The large ribosomal subunit protein bL25 posed a problem of mixed chemistry. Its site combined nonpolar side chains with acidic and basic groups, spread over strands, loops and a helix, so a binder had to cover the greasy surfaces without stranding the charges beside them.

Target sequence: MPESITATRRTEFGKGAARRLRRANQIPAVLYGHGTDPVHLSLPWHETFLALKGSANALLELSFDDASELALAKDVQRDPVKGRIEHLDLLLVRRGERVTVEVPIHVVGESAPGTIHTVDMQTLTVHAEATHLPEQITVDVEGLEDGTVVRVSDLVLPSGTDTDVDGEVPVVAISTPRASADDIAADEAAAEAGAEAGATAEGEDEGAEASDED

Starting design, a 91-residue minibinder: MSVEEEVNEFKDELNEIIREDDEADFDDDEKEEIYEKFFDLRTRVNVLIFRAERERIENPGRHGRELRELYRLRDRFNEYLRRLYRKLGLW

The two are predicted to dock like this:
């Protein structure tokens, strides 16, 4: 059930209007969508803060002008220092309507011993129904070995969710830190292969001279 | 009007607002008016983004270039807004 917010249509603009709004613990907002002119609203700060706190893509039920509308918090402008919500863009949505949103990637599990995971993609842009938006996309890395790359095509997307992102794009990679035994072994194997190639070249005439391009 | 033409008009309008802000030493009320002009412009950009995103859902492959331009423009607004907020002393 979407959070219900009572909104008021803004009637004051211009000099000092936004400051008076903020002093009254209101957030200036704009509602748009479905080909209508944008509607300028003010929302109560505390209730709005709580509604947005728990979700990256919060769905709100807005009550204004004796009507009720569903809206998606599409763009939240925050003060870069204090994080206060300065302005809010709301996208008018209908049940069954598909929208474009960014959904956070959440990694769970522990990869193989001696390895770490690196998150290459923080969010995935998806298309989903506005009333059934996924809160996150979970990537389980339990037991994954060094050199494993989880790509977009490997993700398990919730029902009704799809994406235009290329399936080959990496999301999470499993690797071994430089100092691990596996990295040391790989480095030693590479060094041995190089030494064998160099020794063969020198042993034939010519090792260093074989690379001396005549 | 095409999405590309609208993007160019938004860029021009943003540059004008920045120029006005740079040329004037405003009182607090005038600073708030510049801030509101900036948000009004940003709202119009977001409306265009929404329209292009909906059309892309219906027709995959549409507006790829235009959406990248619009997202870049939105990021430019966000960068300028952070500078403007500091300049206005609101935080």
């Amino acid at each position: 059930m979407p959070e219900s917010i009572t909104a008021t249509r803004r009637t004051e603009f211009g000099k000092g209007a936004a400051r008076r709004l903020r002093r009254a613990n209101q957030i200036p907002a704009v509602l748009y969508g479905h080909g209508t002119d944008p509607v300028h609203l003010s929302l109560p700060w505390h209730e709005t803060f709580l509604a947005l706190k728990g979700s990256a893509n919060a769905l709100l039920e807005l009550s204004f002008d004796d009507a009720s509308e569903l809206a998606l918090a599409k763009d939240v402008q925050r003060d870069p220092v204090k994080g206060r919500i300065e302005h809010l863009d709301l996208l008018l949505v209908r049940r069954g309507e598909r929208v474009t949103v960014e959904v956070p990637i959440h990694v769970v599990g522990e990869s193989a011993p001696g390895t770490i995971h690196t998150v290459d993609m923080q969010t995935l842009t998806v298309h989903a129904e506005a009333t059934h938006l996924p809160e996150q996309i979970t990537v389980d890395v339990e037991g994954l070995e060094d050199g494993t790359v989880v790509r977009v095509s490997d993700l398990v997307l919730p029902s009704g969710t799809d994406t235009d992102v290329d399936g080959e794009v990496p999301v999470v990679a499993i690797s071994t830190p430089r100092a691990s035994a596996d990295d040391i072994a790989a480095d030693e194997a590479a060094a041995e292969a190089g030494a064998e190639a160099g020794a063969t070249a020198e042993g034939e005439d010519e090792g260093a001279e074989a690379s001396d391009e005549d | 009007m095409s999405v590309e033409e609208e993007v160019n008009e938004f860029k021009d309008e943003l540059n004008e607002i920045i120029r006005e802000d740079d040329e004037a030493d405003f009182d607090d009320d005038e600073k708030e008016e510049i801030y509101e002009k900036f948000f009004d412009l940003r709202t119009r950009v977001n409306v265009l983004i929404f329209r292009a995103e909906r059309e892309r859902i219906e027709n995959p492959g549409r507006h790829g270039r235009e959406l990248r331009e619009l997202y870049r423009l939105r990021d430019r607004f966000n960068e300028y807004l952070r500078r403007l907020y500091r300049k206005l002393g609101l935080w």

All structures and outcomes here were predictions, with no affinity measurements behind them. The binder met the target mainly through its second and third helices. Each new design was made from the working design, the best so far, and compared with it.

## Design 1: positions 43 and 82

Mutating T to V at position 43 and R to S at position 82 was predicted to be strongly beneficial. On helix 2, threonine had touched the target's V30; in a shifted pose, valine also reached Y32 and P38. Trading a hydroxyl for a methyl plausibly suited this nonpolar patch, though serine's loss of contact with target P80 may also have mattered. This became the working design.

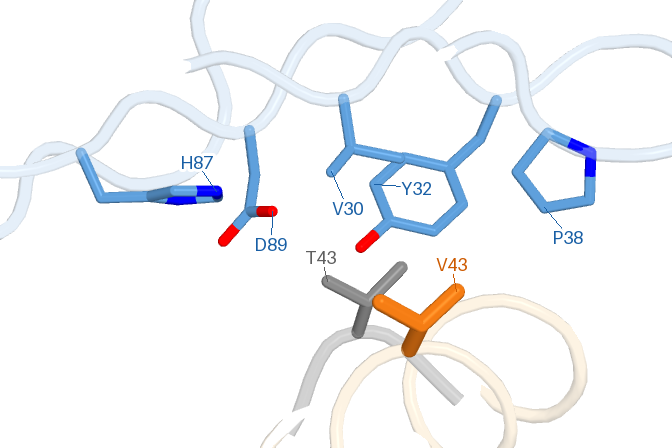
T to V at position 43 beside target V30, Y32 and P38, with the old side chain gray, the new one orange and target residues blue. Only one of the repeated predictions is pictured each time, with dashes for its possible hydrogen bonds; the discussion ignores those that don't recur across predictions.

## Design 2: positions 29, 53 and 54

D to S at position 29, E to S at 53 and R to E at 54 came out far behind in the prediction. No reliable placement emerged. The binder's E53 had formed a salt bridge with target K74, and its R54 with target E97. Removing one charge and reversing the other probably undid that pairing.

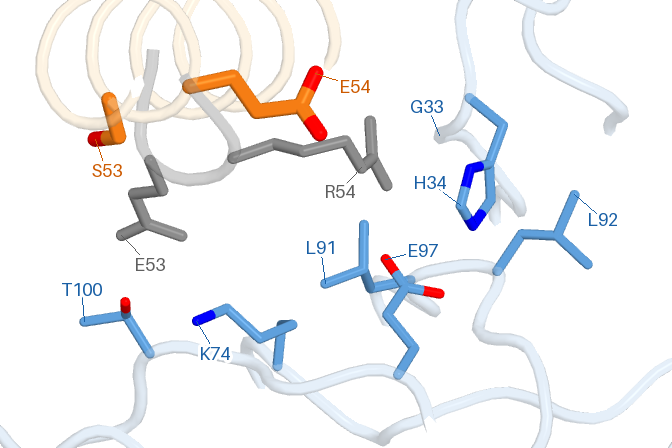
R to E at 54 and E to S at 53, near target H34, K74 and E97.

## Design 3: positions 32 and 50

E to R at position 32 with F to Y at 50 was predicted to be strongly deleterious. Glutamate had accepted hydrogen bonds from the target's K15 and G16 backbone, whereas arginine brought like charge near target R19. Tyrosine hydrogen-bonded to target E97 but left the Y32 and K74 contacts that phenylalanine had made. Either mutation could have been costly.

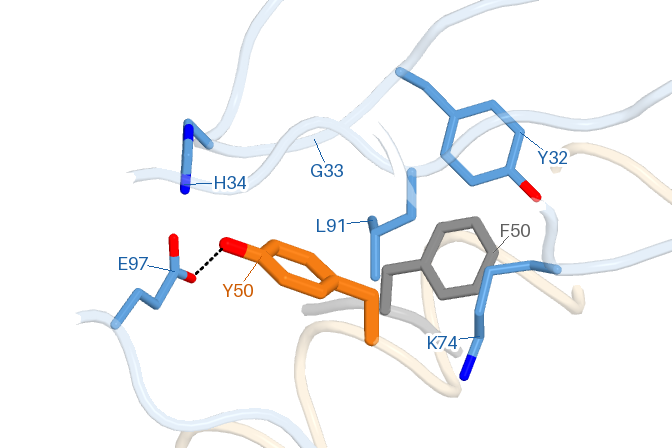
F to Y at 50, among target Y32, K74, L91 and E97.

## Design 4: positions 32 and 90

The prediction was neutral for E to Q at position 32 with L to A at 90. Glutamine rested against target K15 in place of the backbone hydrogen bonds, and the leucine, in the terminal loop, had only grazed the target. Neither original side chain seemed essential, and the working design stood.

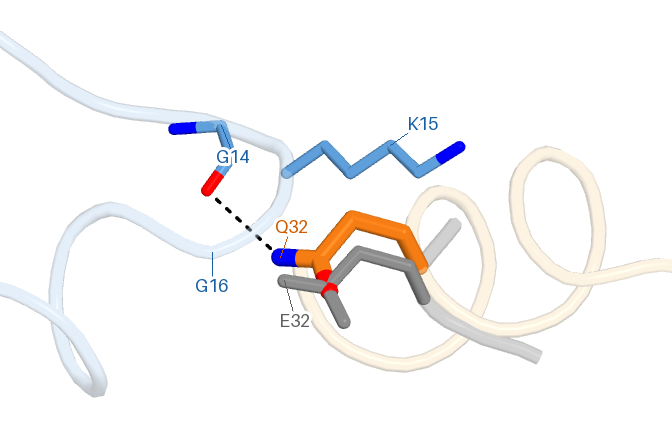
E to Q at 32, beside target G14, K15 and G16.

## Design 5: positions 36, 39, 42 and 54

Combining E to L at position 36, F to N at 39, R to N at 42 and R to K at 54 put the design far behind in the prediction. N42 kept only a hydrogen bond to target D89, where arginine had paired with D75 and D89. The binder's K54 scarcely reached target E97, and its N39 gave up target V30. Shorter side chains apparently could not maintain these contacts.

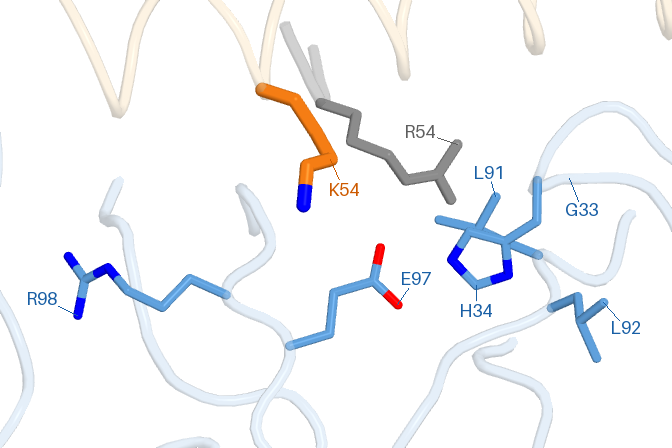
R to K at 54, near target H34 and E97.

## Design 6: positions 47, 53, 85 and 86

V to I at position 47, E to S at 53, Y to T at 85 and R to D at 86 were together predicted to be highly deleterious. The model found no dependable arrangement. The mutations removed the groups that had bonded to target K74 and R22 and added bulk against its Y32 and P38, leaving the cause unresolved.

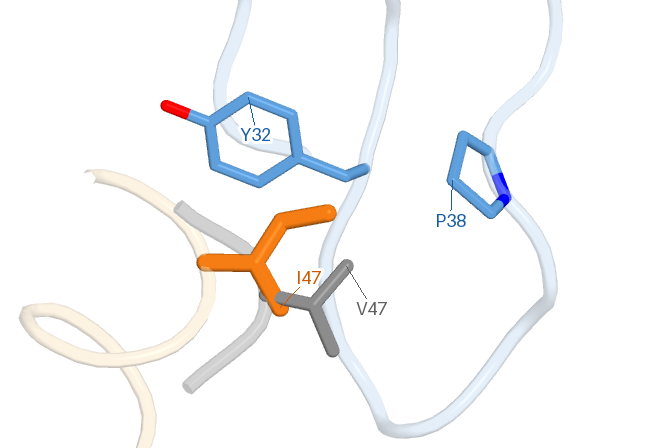
V to I at 47, with target Y32 and P38.

## Design 7: positions 32, 36 and 46

E to D at position 32, E to M at 36 and N to M at 46 came out ahead in the prediction. Aspartate kept a hydrogen bond to the target's K15 backbone. The binder's M36 lay against target F13 and G14, where glutamate had made little contact, while its M46 traded a hydrogen bond to target Y32 for packing against Y32 and D89. Flexible, nonpolar methionines plausibly covered these surfaces better. All three mutations entered the working design.

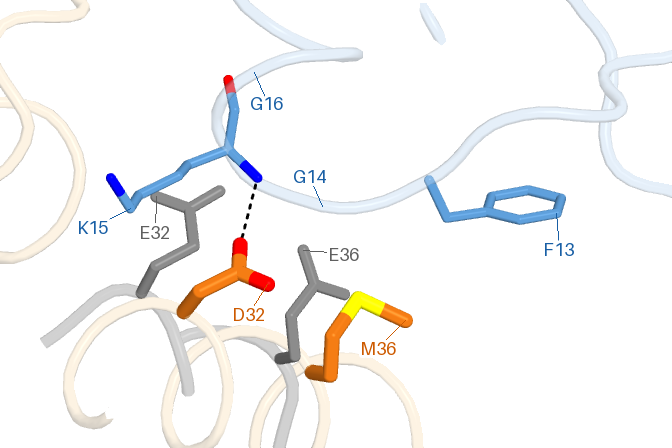
E to D at 32 and E to M at 36, along target F13 to G16.

## Design 8: positions 32, 50, 56 and 90

The prediction placed D to H at position 32, F to L at 50, R to E at 56 and L to F at 90 far behind. Histidine moved from target K15 to F13, leucine lost target K74, and glutamate forfeited the salt bridge to target D164. The binder's F90 touched target A18 but no longer R19 or R22. The damage may have been cumulative.

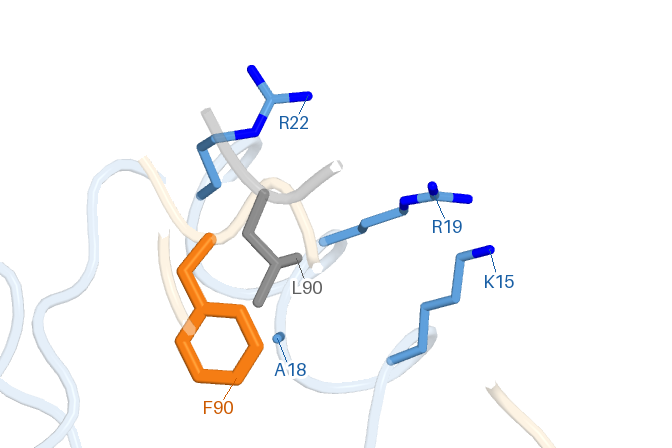
L to F at 90, near target A18, R19 and R22.

## Design 9: positions 35, 43, 50 and 53

Y to W at position 35, V to Q at 43, F to W at 50 and E to P at 53 were predicted to be severely deleterious. Both tryptophans kept their predecessors' partners, and glutamine added a hydrogen bond to target H40. Proline, however, abandoned target K74 and T100 and, lacking a backbone NH, may have distorted helix 2.

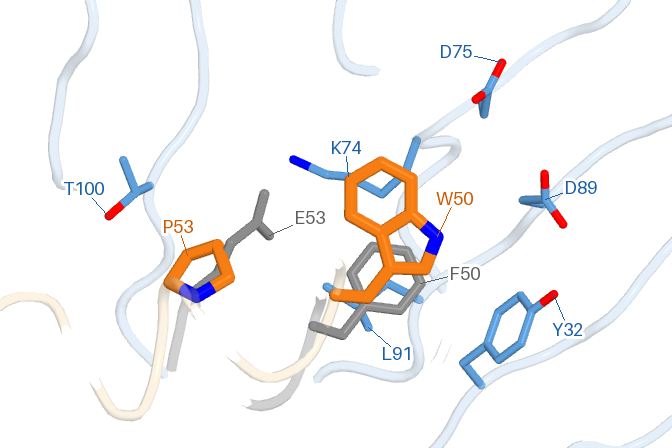
F to W at 50 and E to P at 53, near target Y32, K74, L91 and T100.

## Design 10: positions 39, 87 and 90

F to Y at position 39, K to I at 87 and L to I at 90 were predicted to be neutral and were not kept. Tyrosine engaged target H40 and H87, where phenylalanine had only brushed H87. Binder position 87 stayed clear of the target, and I90 retained the backbone hydrogen bond to target R22. The added contacts brought no evident gain.

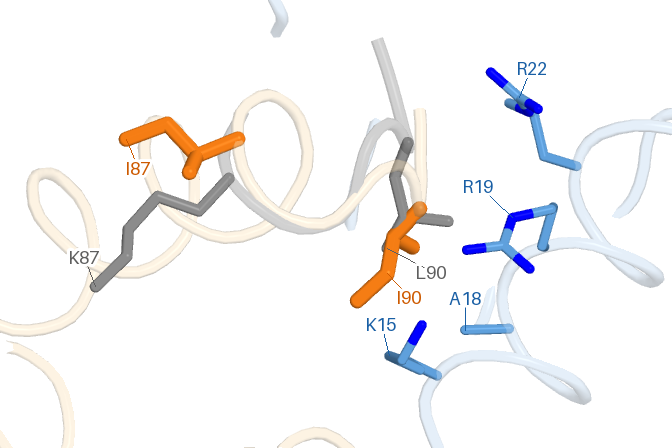
L to I at 90 and K to I at 87, with target K15, A18, R19 and R22.

## Design 11: positions 53, 85 and 88

With E to I at position 53, Y to F at 85 and L to F at 88, the design fell far behind in the prediction. Isoleucine still touched target T100 but could not pair with K74. On helix 3, F85 kept its contact with target E86, while F88 lost target K15. The missing salt bridge was a likely contributor.

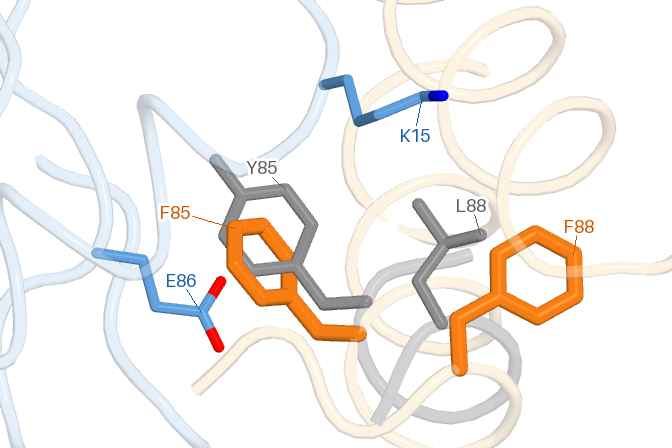
Y to F at 85 and L to F at 88, with target K15 and E86.

## Design 12: positions 35, 39, 46 and 53

A strongly deleterious effect was predicted for Y to K at position 35, F to Y at 39, M to F at 46 and E to D at 53. The binder's placement became uncertain. Lysine may have been repelled by target K15, on which the old tyrosine had rested, and aspartate may have been too short for target K74.

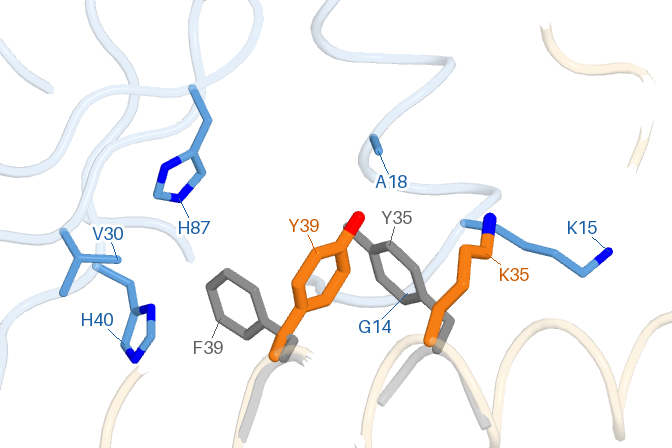
F to Y at 39 and Y to K at 35, laid onto the earlier design's pose near target K15, H40 and H87.

## Design 13: positions 39, 42 and 78

F to K at position 39, R to E at 42 and N to K at 78 came out far behind in the prediction. The lysines formed new salt bridges with target D89 and D75, respectively. Glutamate, however, faced those same acids in place of their arginine partner, and repulsion probably outweighed the gains.

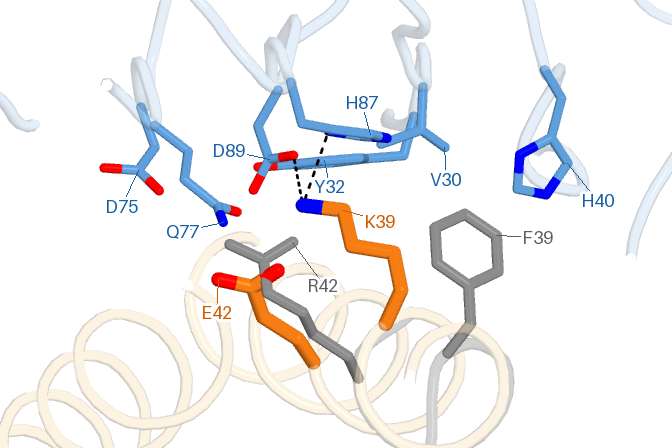
R to E at 42 and F to K at 39, near target D75, H87 and D89.

## Design 14: positions 39, 40, 56 and 64

F to Y at position 39, D to F at 40, R to N at 56 and G to R at 64 were predicted to be beneficial. Tyrosine now hydrogen-bonded to target R10 and H40, and both new rings lay against target F13 and H40, which the aspartate had not engaged. The binder's N56 replaced a salt bridge to target D164 with a hydrogen bond, and its R64 reached that residue's backbone. Since Y39 had brought no clear gain in design 10, it may have needed the neighbouring ring. This became the working design.

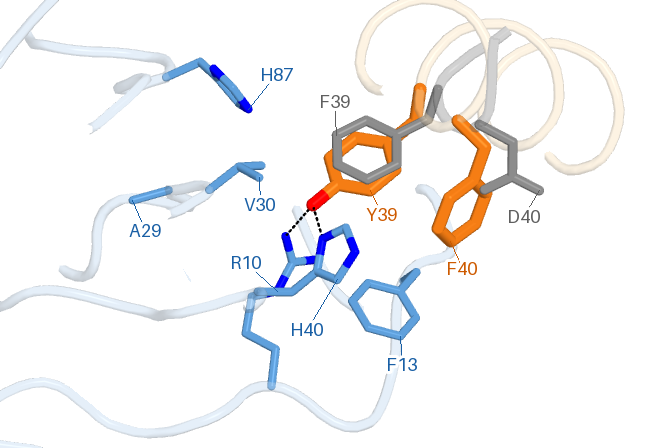
F to Y at 39 and D to F at 40, against target R10, F13 and H40.

## Design 15: positions 28, 47 and 59

D to E at position 28, V to A at 47 and N to Q at 59 came out level in the prediction and were not kept. Glutamate preserved the salt bridge to target K15, and position 59 remained out of contact. Alanine lost target P38 but kept Y32, which the binder's V43 now also touched, perhaps compensating.

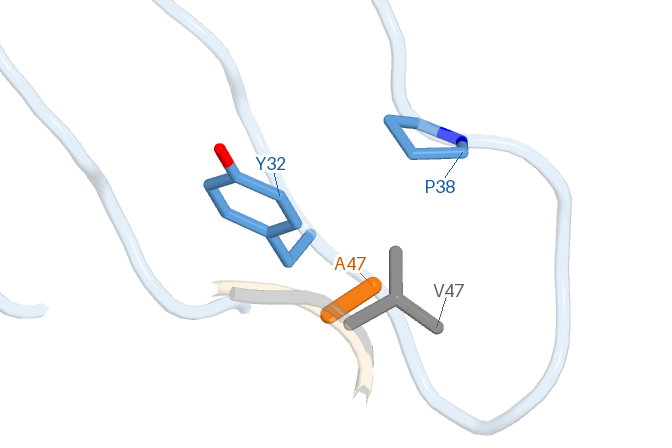
V to A at 47, with target Y32 and P38.

## What the site favored

Design 14 was the best overall, far ahead of the start in the prediction and with a confidently modelled interface.

Final sequence: MSVEEEVNEFKDELNEIIREDDEADFDDDEKDEIYMKFYFLRVRVMVLIFRAERENIENPGRHRRELRELYRLRDRFNEYLSRLYRKLGLW

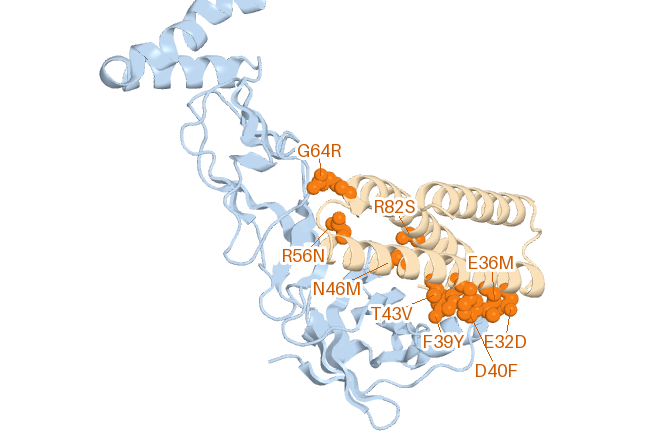
The final complex, with the target pale blue, the binder pale orange and side chains that differ from the start as orange spheres.

Mutations always came in groups, so single-position preferences remained inferences. The predictions favored a nonpolar face on binder helix 2: V43, M46, a small residue at 47 and F50 over the target's P38, Y32 and L91, extended by M36, Y39 and F40 around the target's F13 and H40.

Around that face they favored matched charges: binder R42 for target D75 and D89, E53 for target K74, and R54 near target H34 and E97. A hydrogen-bond acceptor at binder position 32 suited the target's K15 backbone, and donors at 56 and 64 suited its D164.

Every design that replaced the binder's R42, F50, E53 or R54 fell far behind, even with similar side chains. The predictions argued against disturbing those positions, putting proline in the contact helix, or setting like charges face to face.